# Reading a nanobody interface, one side chain at a time

Our target was an ATP-binding protein from Bacillales: MKFTLNVNPDTQAIAFVDQVMDNYANVYNLPYKKELRFVVHELVINAVEAMGKIDACSEKEIQIHVYQSNEEIKVTVTDEAKGIAENDWDKVLQYDLNELDYSDRGRGLFFVKNMVDDIWFEHISETKFLVGISKKIYINEGL

Our starting binder was a nanobody: DVQLVESGGGLVQPGGSLRLSCAASESISKYRVMAWYRQGPGEQRELVAVIVEDFPDDYADSVKGRFTISRDNAKNMVYLLMSNLRPEDTAVYYCNRSFRGPWGQGTQVTVSS

Co-folded model of the target and the binder:
């Protein structure tokens, strides 16, 4: 199962993605529906907020990829903001972020980390920043 | 300390084809992202094509339908198949797993009318 959403960096997009993720999780009867909803919601909010700080034209978008196998769910969110500096990647995942100057969203990523099996970052172009997560869903056949 | 060596560039006429290769000094199977970038004269380096894990490959709008990225983890190779080349595709092409380097020497592609 694979699908892609390209959305505007606004609050209506957050609500739209939330509804898509709820419908997807229900139709496919996924485990961890509430966790998946929270994780994607936080990643999209972070992208919308980061892009709201850009002094540029409104042709920007957020791209969300969802991939599901029998063993895992993977999600990527790509925005067109500055992203998180590589030196700060560990900090935004590990700490209550009193140690980062103005990144109050790092607290949200700490909770995301504790709900997923993997989270990672990449600068894929000068203007595009990617956050990826994976969650094992093992349909336990027990056998 | 992976080294990435680009090759396969050259001089080609408009409408021609080339296949670029990127040889890695160690296993690339652990890299979630592999990409091709290019830098034209006086331009900034831009993303051309990217592989992100099992997700659909993504392309710059200017090359969609003409270029195809692929990877062969067993051979530690990344490829860029370029077809219907245009003068605007003239650049030094680089492969990498991150936009921020380090960068190899790249391979020059020149499309001359």
């Amino acid at each position: 199962m694979k699908f892609t959403l390209n959305v505007n960096p606004d609050t209506q997009a957050i609500a739209f993605v939330d509804q898509v993720m709820d419908n997807y999780a229900n139709v496919y009867n996924l485990p961890y529906k509430k966790e998946l909803r929270f994780v994607v919601h936080e990643l999209v909010i972070n992208a919308v907020e980061a892009m709201g700080k850009i002094d540029a034209c409104s042709e920007k978008e957020i791209q969300i990829h969802v991939y599901q196998s029998n063993e895992e769910i993977k999600v990527t969110v790509t925005d067109e903001a500055k992203g998180i500096a590589e030196n700060d990647w560990d900090k935004v995942l590990q700490y209550d972020l009193n140690e980062l100057d103005y990144s109050d969203r790092g607290r949200g990523l700490f909770f995301v980390k504790n709900m997923v099996d993997d989270i990672w970052f990449e600068h894929i172009s000068e203007t595009k920043f990617l956050v990826g997560i994976s969650k094992k869903i093992y349909i336990n056949e027990g056998l | 300390d992976v080294q990435l060596v680009e090759s396969g560039g050259g001089l080609v006429q408009p409408g021609g084809s080339l296949r670029l290769s990127c040889a890695a000094s160690e296993s690339i199977s652990k890299y979630r992202v592999m990409a091709w970038y290019r830098q034209g004269p006086g331009e900034q380096r831009e993303l051309v094509a990217v592989i992100v894990e099992d997700f659909p490959d993504d392309y710059a709008d200017s090359v969609k339908g003409r270029f195809t990225i692929s990877r062969d983890n067993a051979k530690n190779m990344v490829y860029l198949l370029m077809s219907n080349l245009r003068p605007e595709d003239t650049a030094v092409y680089y492969c990498n797993r991150s936009f921020r380097g380090p960068w190899g020497q790249g391979t020059q592609v020149t499309v001359s009318s």

The site lay mostly across the target's strands, running from His65, Tyr67 and Lys74 over Trp120 to the stretch from Glu122 to Glu126, with Glu86 on a nearby helix. The nanobody met it with all three binding loops, CDR1 to CDR3, and a little framework. Numbering is sequential along each chain and follows no antibody scheme.

Keep in mind that every structure and outcome here was computed, and none was measured. Each trial made a substitution in the best design so far, which we'll call the current lead.

## 1. Arg32→Ile

The Arg32→Ile variant seemed, in prediction, to bind far less strongly than the starting design. In CDR1, Arg32 had formed a salt bridge with target Asp118 and rested against target Trp120. Isoleucine is shorter and uncharged, so losing the bridge was a plausible cause, but the variant could not be placed reliably.

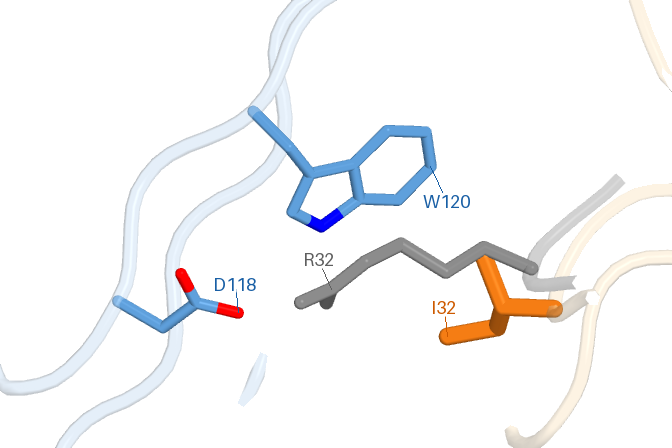
Arg32→Ile laid onto the earlier design's pose, with the old side chain gray, the new one orange, and target Asp118 and Trp120 blue. Dashes in these pictures mark polar contacts in a single prediction; the text follows the consensus of the predictions, so the two can differ.

## 2. Val52→Trp

Under Val52→Trp, predicted affinity moved sharply downward. This CDR2 valine had nestled against target Trp120 and Leu130. With tryptophan, no trustworthy arrangement of the complex emerged, perhaps because its double ring needed more room than the site offered.

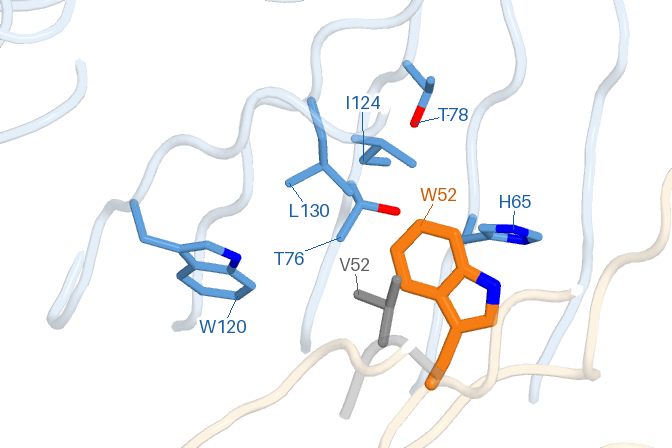
Val52→Trp among target His65, Thr76, Trp120, Ile124 and Leu130.

## 3. Phe99→Trp

For Phe99→Trp, the computed verdict was stabilizing for binding. In CDR3, Phe99 had made a backbone-to-backbone hydrogen bond with target His123 and lain against target Ser125 and Glu126. Tryptophan kept all of that and also packed against His123, so its broader ring probably covered this surface better. This variant became the current lead.

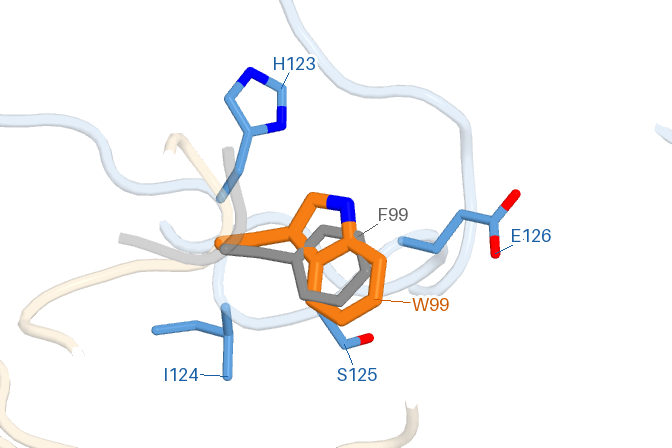
Phe99→Trp beside target His123, Ile124, Ser125 and Glu126.

## 4. Trp99→Met

Introduced into the current lead, Trp99→Met was a major setback for predicted binding. The backbone hydrogen bond survived, but both residue 99 and binder Arg100 stopped packing against target His123. A flexible hydrophobic chain was apparently a poor stand-in for a flat ring. Trp99 stayed.

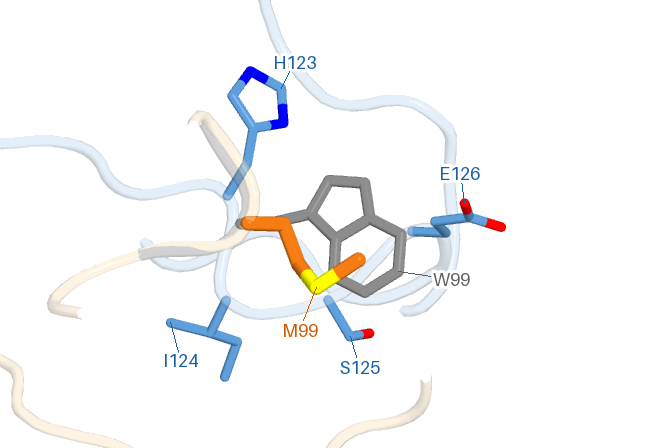
Trp99→Met with target residues His123 through Glu126.

## 5. Ser98→Ala

What Ser98→Ala did, basically, was boost predicted binding. This CDR3 position gave up a hydrogen bond to target Glu122 while still nestling against it. Binder Trp99 gained contact with target Ile124, although binder Arg100 lost target His123. An interface hydrogen bond has to repay the cost of shedding water, and perhaps this one hadn't. Ala98 joined Trp99 in the current lead.

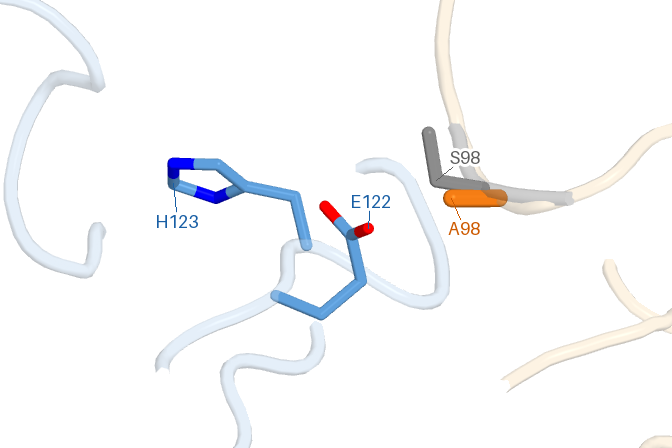
Ser98→Ala next to target Glu122 and His123.

## 6. Phe55→Gly

The Phe55→Gly variant was predicted to bind far less strongly than the current lead. The CDR2 phenylalanine had covered target His65, Val66, Tyr67, Lys74, Val75 and Thr76. Glycine merely grazed His65, the binder shifted, and contacts fell away as far off as CDR3. That suggested the ring had been an anchor.

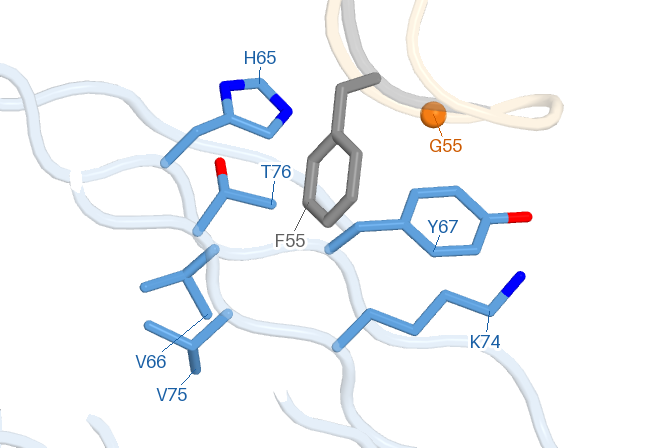
Phe55→Gly with target His65 through Tyr67 and Lys74 through Thr76.

## 7. Ala98→Gly

Under Ala98→Gly, modelled affinity dropped steeply. Alanine had sat against target Glu122, whereas glycine only brushed it and neighbouring His123. Binder Asp54 lost its salt bridge to target Lys74, though binder Asp58 gained one to target Lys128. Removing the methyl group may have both cost packing and loosened the loop.

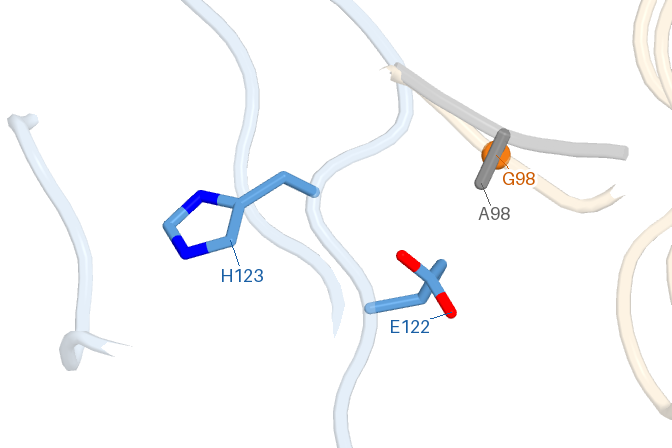
Ala98→Gly beside target Glu122 and His123.

## 8. Trp99→Arg

For Trp99→Arg, the computed verdict was strongly destabilizing for binding. Arginine made a salt bridge with target Glu126 and a hydrogen bond to the backbone of target Ser125. But it gave up the backbone pairing with target His123 and the packing against His123 and Ile124. The new polar contacts apparently couldn't make up the difference.

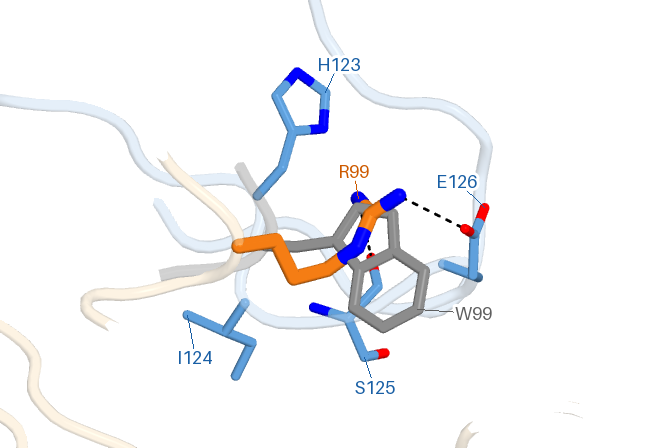
Trp99→Arg alongside target His123, Ile124, Ser125 and Glu126.

## 9. Arg32→Tyr

Introduced into the current lead, Arg32→Tyr was a severe setback for predicted binding. In principle, tyrosine could lie against target Trp120 as arginine had, but it brought no positive charge for target Asp118. The modelled complex was too uncertain to check that explanation.

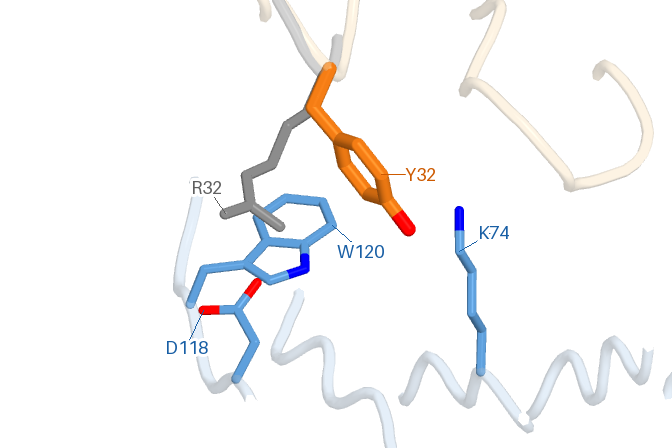
Arg32→Tyr laid onto the earlier design's pose, with target Lys74, Asp118 and Trp120.

## 10. Glu53→Met

What Glu53→Met did was reduce predicted binding. This CDR2 glutamate had formed a salt bridge with target Lys74 and leaned on target Trp120. Methionine touched both but could not pair charges, which probably explained part of the decline. Binder Val33 and Val52 also lost some packing, despite new contacts elsewhere.

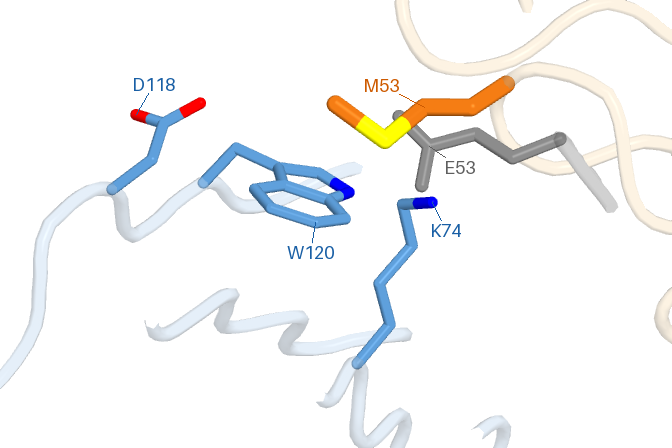
Glu53→Met near target Lys74, Asp118 and Trp120.

## 11. Phe55→Asn

The Phe55→Asn variant seemed, as modelled, to bind much more weakly than the current lead. Of the broad target patch beneath the ring, asparagine retained only Tyr67, and the surrounding contacts rearranged. As with glycine, the likely problem was too little nonpolar surface to span the strands.

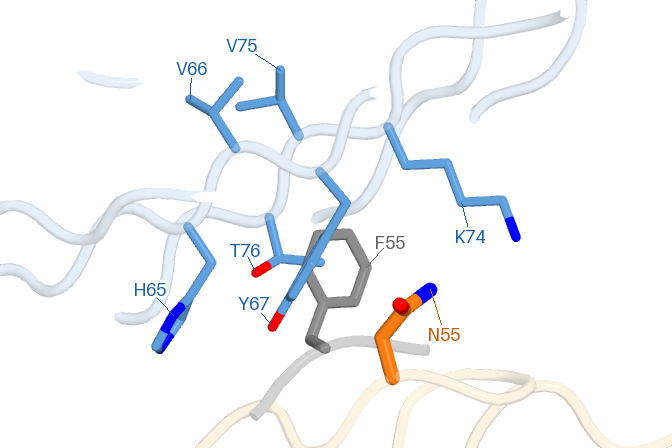
Phe55→Asn with target His65 through Tyr67 and Lys74 through Thr76.

## 12. Arg32→Asn

Under Arg32→Asn, predicted affinity fell a long way. Again there was no dependable placement to inspect. Asparagine is polar, but it lacks the reach and charge that arginine had brought to target Asp118 and Trp120, so polarity alone seemed insufficient.

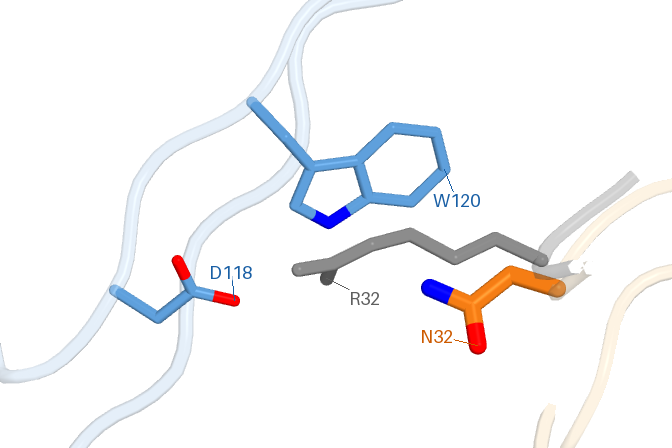
Arg32→Asn laid onto the earlier design's pose, with target Asp118 and Trp120.

## 13. Val52→Leu

For Val52→Leu, the computed verdict was heavily destabilizing for binding. Leucine kept valine's contact with target Leu130 but lost target Trp120, and binder Asp54 ended up near the like-charged target Glu72. Taken with the tryptophan result, this suggested a closely fitted space where even one extra carbon and different branching mattered.

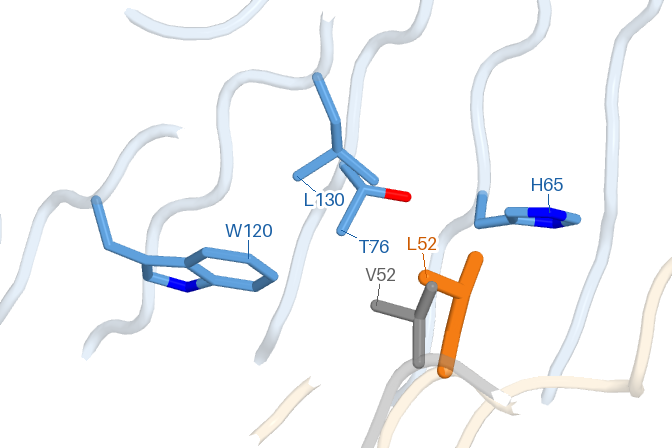
Val52→Leu among target His65, Thr76, Trp120 and Leu130.

## 14. Asp58→Ser

Introduced into the current lead, Asp58→Ser was a large setback for predicted binding. In the lead, this CDR2 aspartate had hydrogen-bonded to target His65. Serine only skimmed target Gln63 and His65, probably being too short to hold that bond. Binder Val33 and Val52 lost packing as well.

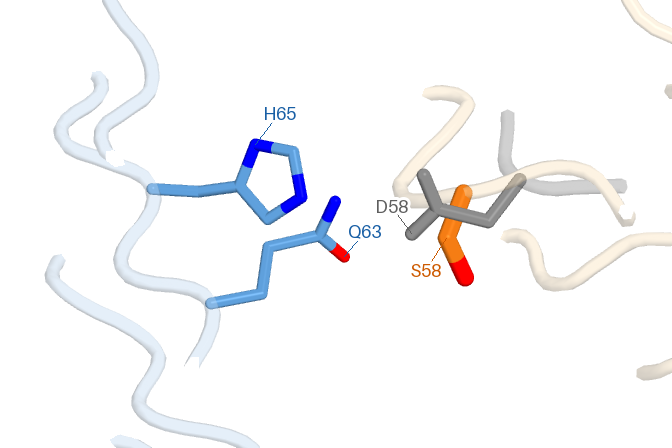
Asp58→Ser beside target Gln63 and His65.

## 15. Glu53→Gln

What Glu53→Gln did was greatly reduce predicted binding. Glutamine has nearly glutamate's shape, yet it held neither target Lys74 nor Trp120 and made no other lasting contact. That pointed to the charge. Methionine may have suffered less because it could still pack against both.

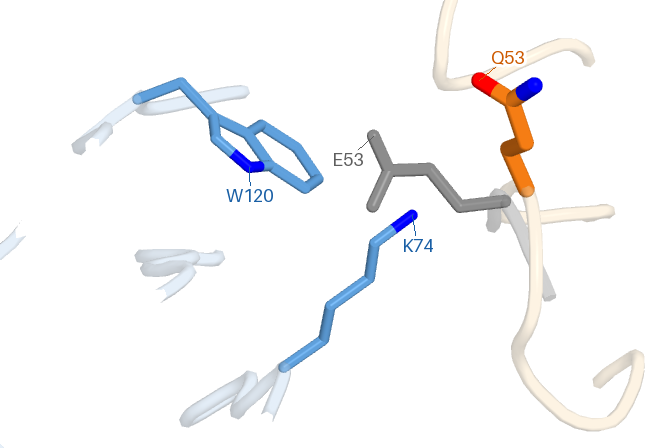
Glu53→Gln with target Lys74 and Trp120.

## 16. Arg100→Gly

The Arg100→Gly variant was predicted to bind far less strongly than the current lead. There, this CDR3 arginine had formed salt bridges with target Glu86 and Glu122. Glycine could supply neither and may have made the loop floppier, though the variant's position on the target was too uncertain to tell.

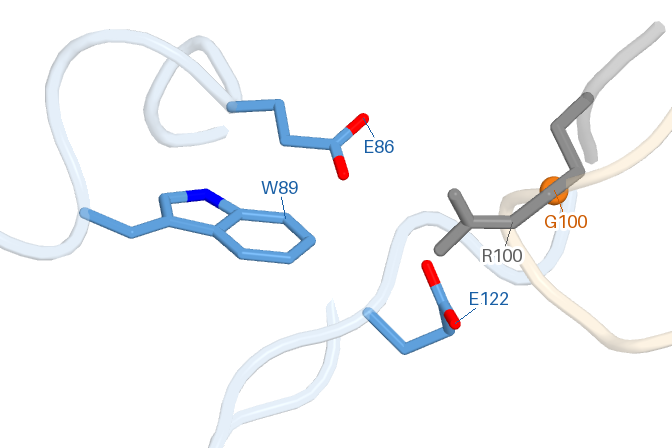
Arg100→Gly laid onto the earlier design's pose, with target Glu86, Trp89 and Glu122.

## What this target wants from a binder

The best design carried Ser98→Ala/Phe99→Trp. It was predicted to bind far better than the starting nanobody, and its interface was modelled with confidence.

Its sequence was: DVQLVESGGGLVQPGGSLRLSCAASESISKYRVMAWYRQGPGEQRELVAVIVEDFPDDYADSVKGRFTISRDNAKNMVYLLMSNLRPEDTAVYYCNRAWRGPWGQGTQVTVSS

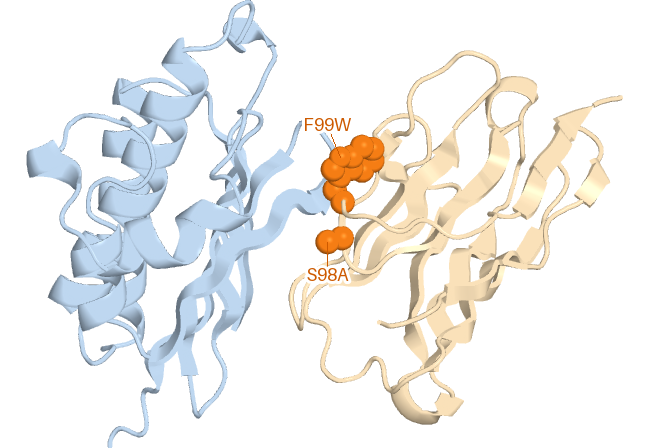
The whole final complex, with the target pale blue, the binder pale orange, and the Ser98→Ala/Phe99→Trp side chains as orange spheres.

So what should you take away? In CDR3, the predictions favored a broad aromatic ring at 99, tryptophan over phenylalanine, with its backbone paired to target His123. They favored a small nonpolar alanine at 98 against target Glu122, and arginine at 100 reaching target Glu86 and Glu122.

Elsewhere, they favored what the binder already had: a long, positive Arg32 for target Asp118, a compact Val52 against target Trp120 and Leu130, and an aromatic Phe55 across the strands. They also preferred acidic side chains at 53 and 58, facing target Lys74 and His65 respectively.

The changes to avoid, on these predictions, were neutralizing those charged side chains, enlarging residue 52, giving up the ring at 55 or 99, and trimming 98 down to glycine.